Mutating a nanobody against a Loigolactobacillus hydrolase-domain protein

The target is a dienelactone hydrolase domain-containing protein from Loigolactobacillus: MYVGYFDSFYDLPQLNKHLRCHWRAYYPAKKVGIKAPIAAGKFPLILTLNLPADCGQILAAAGNIVCQLQFPQRHATTPNDYPQWLAEHPRLVAANKQAVKQSLLVIEQLLSPHQINSAPLQAHIRPQQVGACGYGFGGSVALELLRRSHLIMAASGATSYLASQKWASPCEQPQLLIQSPAKPGLSPIFKRARKRAYLYTTPQLTPAKLTTLSRSFFAASFAHQPFDFAQLF

The starting nanobody, numbered sequentially along its chain: QVQLAESGGGLVQPGGSLRLSCSASGGTFRIFEMGWYRQAPGKQRELVASIFIFLRPRTNYADSVKGRFTISRDNVEKRVYLEMNNLKPEDTAVYYCNADSFSGDYWGQGTQVTVSS

Folding the sequences together gives this model.
């Protein structure tokens, strides 16, 4: 599919009276380019978190509306004992929650029929098919989004941690967990999962790898089908 | 400036029931999540139950209360209830209401729940 894009923003005074959240849309379009007319029909919404532009374009070419957000990068040790690790990282946990709040407000605005800054997209979003896809700190945010709202139908994260007090919460929605063997901080998350959790461990933890797996993962999840790793390898 | 009011605590026999209520007042704010925490003497405050109320509600429970306690909200997003059934002596604690807004985090002063013969 051809991909169109545009840049926009929402003012989010609920979080901070001076907060302007910049975002970019990538979407299936009738032709390539900036502000190109959106293709006919309705599409799932995927929020990408700390992913580069080419990842958003790939997901949009696959038939999704993409909203790209960027947060400051955050580095941390790899968790082994989550309760202790979370207690030792209170600033990271707070930052993760603030990014989750920001992401949810952006989704609310994107789904609002009255928001002018996203007016071209609103009629073309399937509000029951919302996903989150994130890298590094963005991966931790994506996985917490899934735990906090049933609006998020599926999430994928390529990261070494989940900086959330909801780490142990039951999660029945599909989740794709991608980690490196050197930093297996998602293994405790996977061990607690009961349904439709997928763990992929790779020494090459990159945004490109996340995007390739996530494209197939979201297609399966939005179709209520199991995700099949074997077809990707 | 935001104030939380808890009510419904008291003394109850083992196996009994109580219903806690919490309301938020003061200022303009939008609630992200509300919940109940408890603290027994000599122990750390622990989560009992929470309800995420932004867009679509989602509940979360401590393992020790699953199936016995139910968190709910009324049609006003600023009020929540905790229905506590089949109460046990180990449920004895001060119960605190928490409201996490998009702009801040707020706590009540607590209500005592005592489960004793």
């Amino acid at each position: 599919m051809y991909v169109g894009y545009f840049d926009s923003f929402y003012d989010l005074p609920q979080l901070n009276k001076h907060l302007r959240c910049h975002w970019r849309a990538y979407y299936p379009a009738k032709k390539v380019g900036i502000k190109a007319p959106i293709a006919a029909g309705k599409f799932p919404l995927i929020l990408t978190l700390n992913l580069p532009a080419d990842c958003g374009q790939i997901l949009a070419a696959a038939g999704n509306i993409v909203c790209q957000l960027q947060f400051p990068q955050r580095h941390a040790t790899t968790p082994n004992d989550y309760p202790q690790w979370l207690a030792e990282h209170p600033r990271l946990v707070a930052a993760n929650k603030q990014a989750v709040k920001q992401s949810l407000l952006v989704i609310e605005q994107l789904l609002s029929p009255h928001q002018i800054n996203s007016a071209p997209l609103q009629a073309h979003i399937r509000p029951q098919q919302v996903g989150a896809c994130g890298y590094g700190f963005g991966g931790s945010v994506a996985l917490e989004l899934l735990r906090r709202s049933h609006l998020i139908m599926a999430a994928s994260g390529a990261t070494s941690y989940l900086a959330s007090q909801k780490w142990a919460s039951p999660c029945e929605q599909p989740q794709l967990l991608i980690q490196s063997p050197a930093k297996p901080g998602l293994s405790p998350i996977f061990k607690r999962a009961r349904k439709r959790a997928y763990l992929y461990t790779t020494p090459q933890l990159t945004p490109a790898k996340l995007t390739t797996l996530s494209r197939s993962f979201f297609a399966a999840s939005f179709a209520h089908q199991p995700f099949d790793f074997a077809q990707l390898f | 400036q935001v104030q939380l009011a808890e009510s419904g605590g008291g003394l109850v026999q083992p196996g009994g029931s109580l219903r806690l209520s919490c309301s938020a007042s003061g200022g303009t704010f939008r609630i992200f999540e509300m919940g109940w925490y408890r603290q027994a003497p000599g122990k750390q405050r622990e989560l009992v139950a929470s309800i995420f109320i932004f867009l679509r509600p989602r509940t979360n429970y401590a393992d020790s209360v699953k199936g016995r306690f139910t968190i709910s909200r009324d049609n006003v997003e600023k009020r929540v209830y905790l229905e506590m059934n089949n109460l046990k002596p180990e449920d004895t604690a001060v119960y605190y209401c928490n409201a996490d807004s998009f702009s801040g985090d707020y706590w009540g002063q607590g209500t005592q729940v005592t489960v004793s013969s």

All structures and binding effects here come from computational prediction, not laboratory measurement.

Q: Is the CDR3 mutant Ser101→Asp predicted to retain less affinity than the starting design, our first incumbent?

A: Yes, far less. The binder's Ser101 hydrogen-bonds through its backbone to target Lys101. Aspartate keeps that backbone and adds a negative charge, but the candidate cannot be placed reliably, so the cause is unclear.

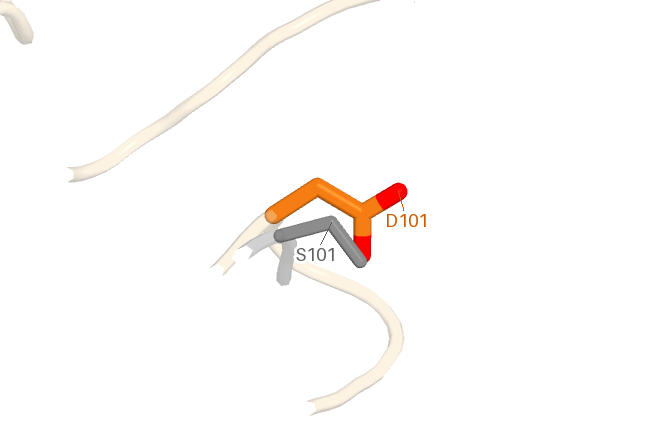
Ser101→Asp, with the old side chain gray and the new one orange; target residues, blue in these close-ups, are too distant to appear here. These views use one predicted model apiece and draw its polar contacts as dashes; the text goes by what most predictions agree on, which may be fewer bonds.

Q: How would you describe the predicted impact of Phe102→Glu, in CDR3?

A: Strongly negative. Phenylalanine rests against target Gln14, Leu15, Lys101 and Leu105, and with glutamate no dependable binding arrangement emerges. The patch probably needs a broad nonpolar ring, for which an acid is a poor substitute even near a lysine.

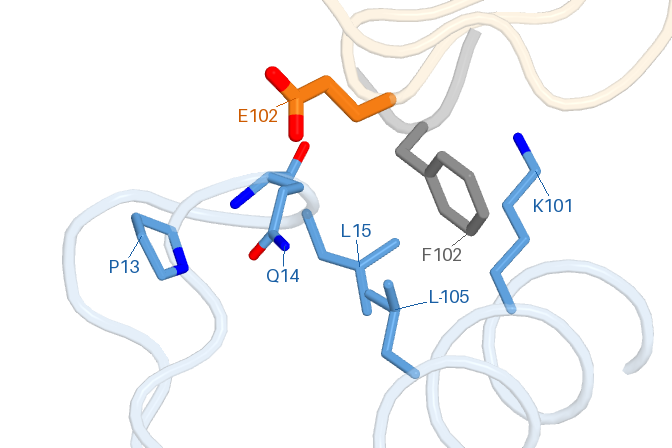
Phe102→Glu laid onto the earlier pose, beside target Gln14, Leu15, Lys101 and Leu105.

Q: Any computed binding penalty from Phe54→Trp, in CDR2?

A: Yes, a penalty. Phenylalanine lies against Leu104, Leu105 and Glu108 on a target helix. Tryptophan is also aromatic but may be too bulky here, though this candidate's placement is too uncertain to tell.

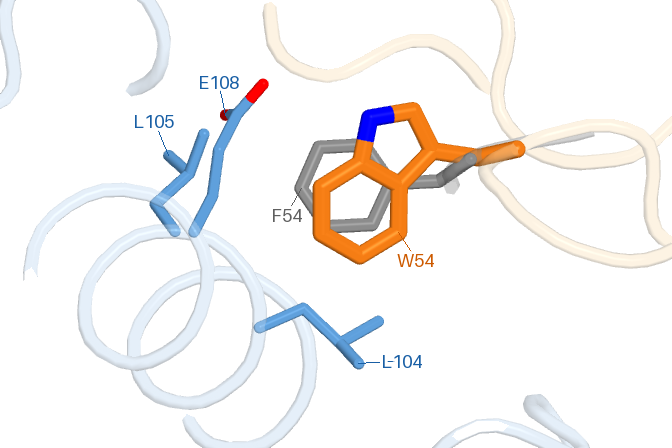
Phe54→Trp with target Leu104, Leu105 and Glu108.

Q: What is the expected affinity change for Phe52→Ser, in CDR2?

A: An increase. The ring contacts target Leu104, Arg148 and Ser149, whereas serine only grazes Arg148. Lost contact does not explain a gain by itself, but a small polar residue may relieve crowding beside the arginine. This candidate becomes the incumbent.

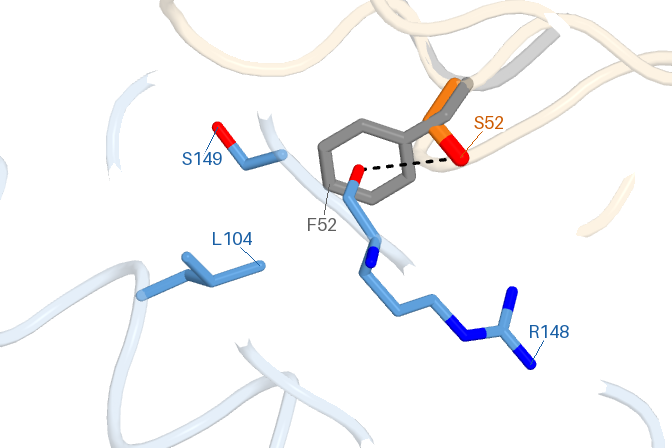
Phe52→Ser with target Leu104, Arg148 and Ser149.

Q: Which direction does predicted affinity move with Phe102→Leu, in CDR3?

A: Sharply downward. The ring that covers target Gln14, Leu15, Lys101 and Leu105 is gone, and the model settles on no convincing complex. Leucine fares poorly just as glutamate does, suggesting that the site needs the ring's size and flatness as well as its hydrophobicity.

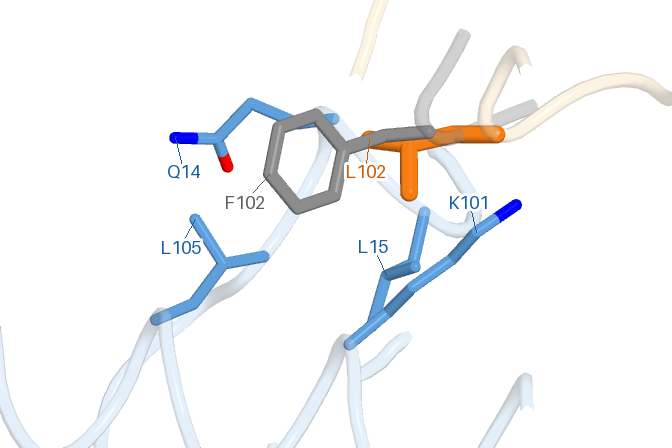
Phe102→Leu laid onto the earlier pose, beside target Gln14, Leu15, Lys101 and Leu105.

Q: What does Phe32→Leu, in CDR1, do to the modelled strength of the complex?

A: It weakens it. Phenylalanine reaches target Lys101, Leu104 and Arg148, while leucine reaches only Leu104. The binder's Asp100 gains a salt bridge to target Arg148, but its Arg58 and Phe102 lose contact with target Pro170 and Gln14, respectively. A ring seems better at covering the long lysine and arginine side chains.

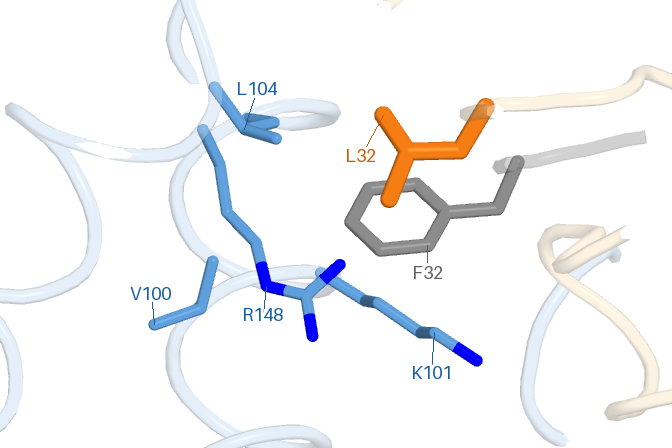
Phe32→Leu with target Val100, Lys101, Leu104 and Arg148.

Q: Is the CDR1 mutant Glu33→Ala expected to retain less affinity than the incumbent?

A: Yes, much less. Glutamate forms salt bridges with target Arg148 and Lys166. Alanine can form neither, and the candidate has no trustworthy bound position, so this charge pairing is probably an anchor.

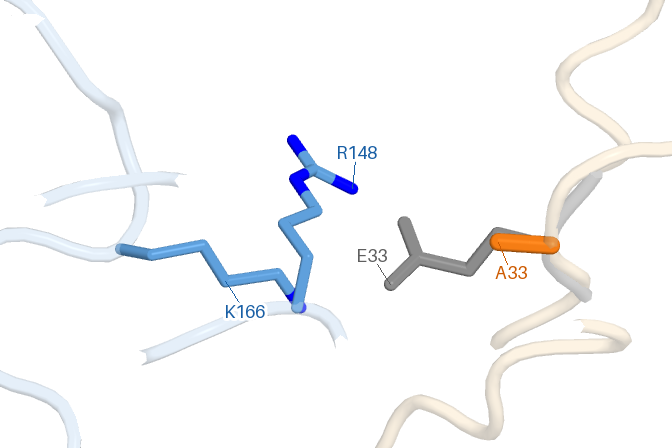
Glu33→Ala laid onto the earlier pose, beside target Arg148 and Lys166.

Q: How would you describe the modelled impact of Arg58→His, in CDR2?

A: Negative. Arginine hydrogen-bonds to target Gln173 and the backbones of Leu146, Arg147 and Pro170, and leans on Arg147, Arg148 and His150. Histidine keeps the Arg147 bond and both arginine contacts, adding only a bond from its backbone to target Lys166. The binder's Asn60 and Phe102 also let go of target Ser169 and Leu15, respectively. Histidine likely lacks the reach and the multiple donors this site uses.

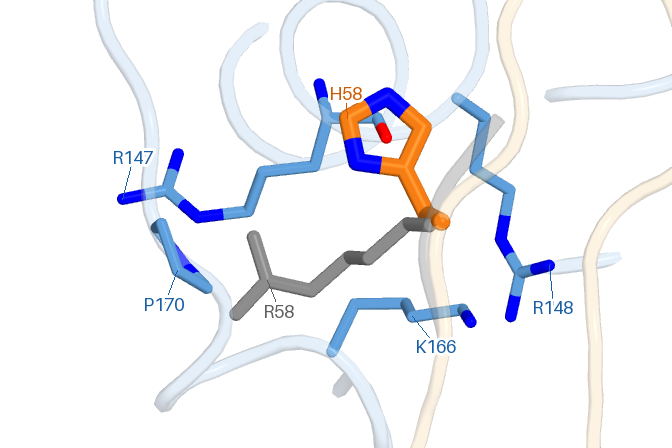
Arg58→His, with the old binder laid onto the new pose, beside target Arg147, Arg148, Lys166 and Pro170.

Q: Any predicted binding penalty from Phe32→Tyr, in CDR1?

A: Yes, there is a cost. Tyrosine keeps the contacts with target Lys101, Leu104 and Arg148 and adds a hydrogen bond to Arg148, while the binder's Asn60 gains one to the backbone of target Arg147. These contacts do not explain the loss, though partly burying a hydroxyl may cost more than its bond repays.

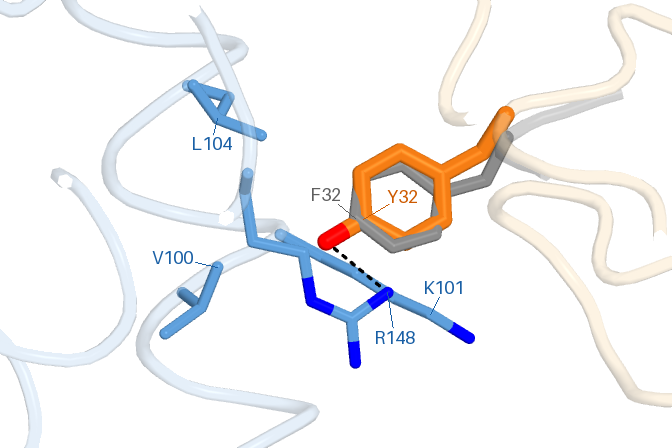
Phe32→Tyr with target Val100, Lys101, Leu104 and Arg148.

Q: What is the expected affinity change for Leu55→Phe, in CDR2?

A: A decrease. Leucine touches target Glu108 and Leu151, and phenylalanine keeps Leu151 but trades Glu108 for Leu104. The swap looks chemically reasonable, so the rigid ring may simply fit less well than a branched side chain.

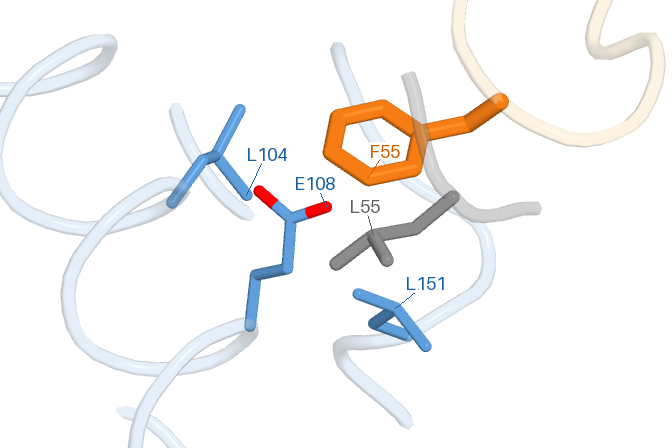
Leu55→Phe with target Leu104, Glu108 and Leu151.

Q: Which direction does computed affinity move with Phe54→Met, in CDR2?

A: Downward. Of the ring's target partners, Leu104, Leu105 and Glu108, methionine keeps only Leu104. With tryptophan also unfavorable, the helix appears to prefer phenylalanine's particular shape.

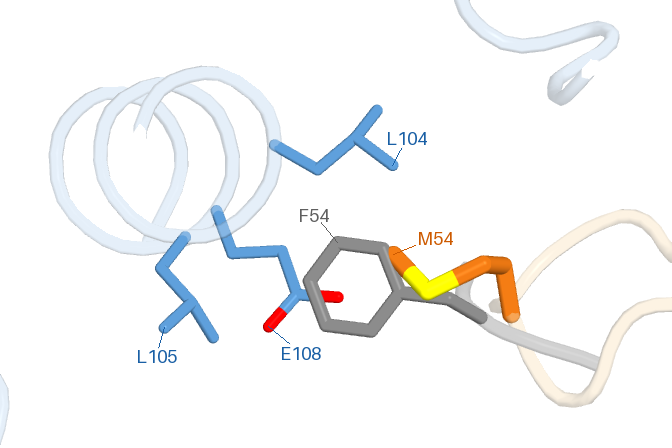
Phe54→Met with target Leu104, Leu105 and Glu108.

Q: What does Arg56→Gly, in CDR2, do to the predicted strength of the complex?

A: It strengthens it. Arginine rests on target His150 and Leu151, whereas glycine makes a backbone-to-backbone hydrogen bond with His150. The binder's Ser52 now sits against target Arg148, and its Leu55 gains contact with target Leu104 and a backbone bond to Ser149. Binder Arg58 does lose its bond to target Arg147. Removing the side chain probably lets the loop settle closer, and this candidate becomes the incumbent.

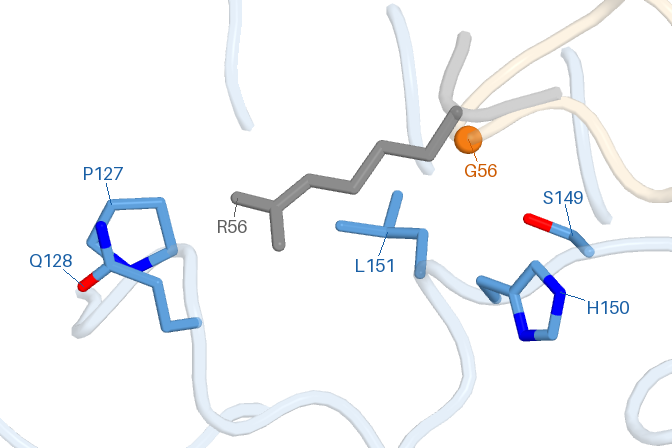
Arg56→Gly with target Ser149, His150 and Leu151.

Q: Is the CDR2 mutant Gly56→His modelled to retain less affinity than the incumbent?

A: Yes, by a wide margin. Histidine lies on target His150 and Leu151 as arginine did. The backbone bond to His150 disappears, along with binder Ser52's packing against target Arg148. This supports the idea that a bulky side chain here holds the loop away.

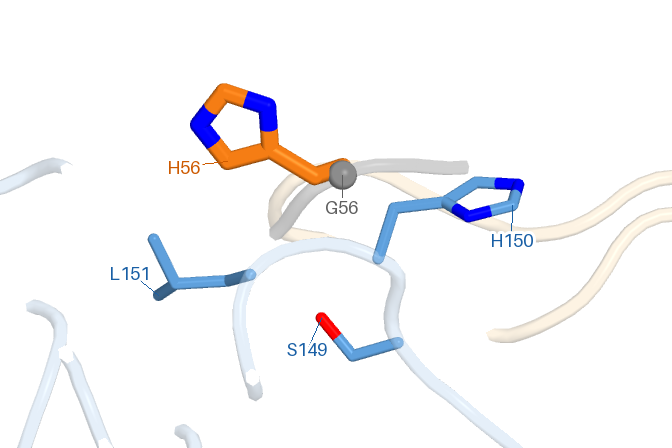
Gly56→His with target Ser149, His150 and Leu151.

Q: How would you describe the predicted impact of Ser101→Asp, in CDR3, on the present incumbent?

A: Positive. Neither serine nor aspartate contacts the target consistently here, but the binder's Asp105 gains a salt bridge to target Lys97, suggesting an indirect effect on the loop. The same mutation was strongly unfavorable before Phe52→Ser and Arg56→Gly, so its value appears to depend on the background. This candidate becomes the incumbent.

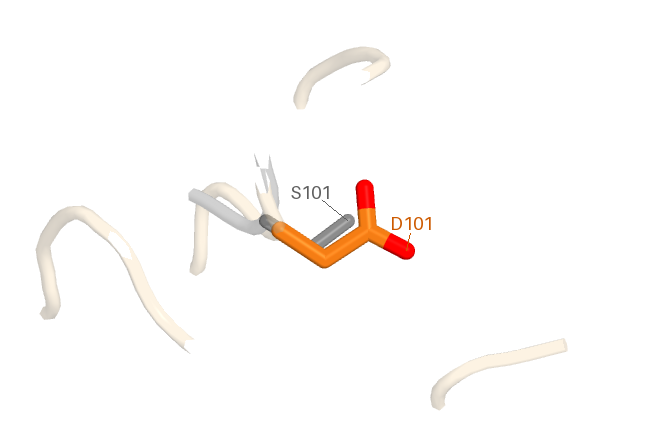
Ser101→Asp, with no target residue near enough to draw.

Q: Any computed binding penalty from Phe54→Trp, in CDR2, on this background?

A: Yes, a large one. Tryptophan keeps target Leu104, Leu105 and Glu108, and the binder's Arg58 and Asp101 gain hydrogen bonds to target Arg147 and Lys101, respectively. However, binder Ser52 loses its hydrogen bond and packing with target Arg148, and binder Leu55 leaves target Glu108. The larger ring seems to displace its neighbors.

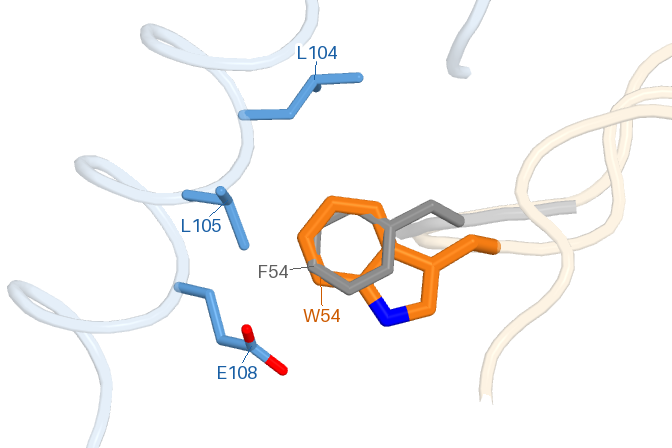
Phe54→Trp with target Leu104, Leu105 and Glu108.

Q: What is the expected affinity change for Pro57→Asn, in CDR2?

A: A decrease. Both residues only brush target His150, so the contacts offer no explanation. Proline's rigidity may help shape the loop.

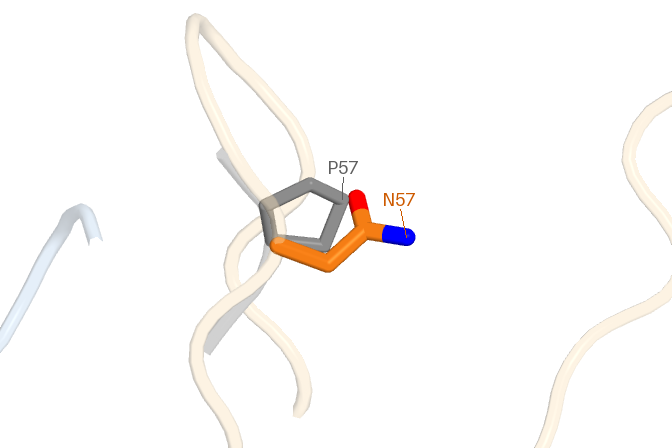
Pro57→Asn, with no target residue near enough to draw.

The best design carries Phe52→Ser, Arg56→Gly and Ser101→Asp. It is predicted to bind far better than the start, with moderate confidence in the modelled interface.

Its sequence is: QVQLAESGGGLVQPGGSLRLSCSASGGTFRIFEMGWYRQAPGKQRELVASISIFLGPRTNYADSVKGRFTISRDNVEKRVYLEMNNLKPEDTAVYYCNADDFSGDYWGQGTQVTVSS

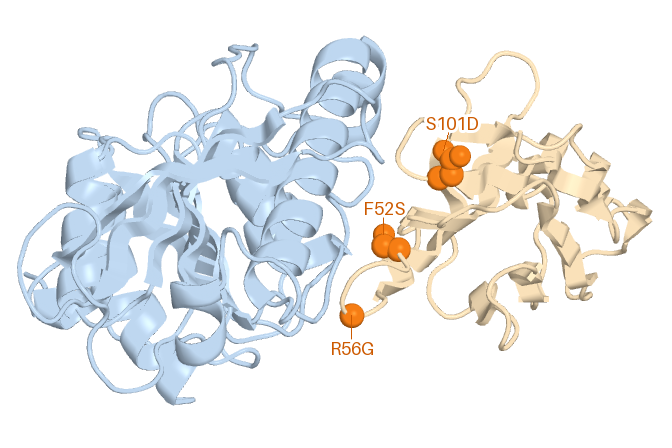
The final complex, with the target pale blue, the binder pale orange and the mutated side chains as orange spheres.

The predictions favor phenylalanine at binder positions 32, 54 and 102, covering the target helix around Lys101, Leu104 and Leu105, with leucine at 55 against target Leu151. They favor an acid at binder position 33 for target Lys97, Arg148 and Lys166, and a long arginine at 58 to reach target Gln173 and the Leu146 backbone. The binder's Arg30 pairs with target Glu108, and its Asp100 with target Lys97 and Lys101, though neither is mutated here.

Within the binder's CDR2, the predictions favor serine at 52, glycine at 56 and proline at 57, apparently to bring the loop close to target Arg148 through His150. Aspartate at binder position 101 is favored only with the altered CDR2. They argue against bulk at 52 and 56, removing the charge at 33, and even conservative replacements for the phenylalanines at 32, 54 and 102.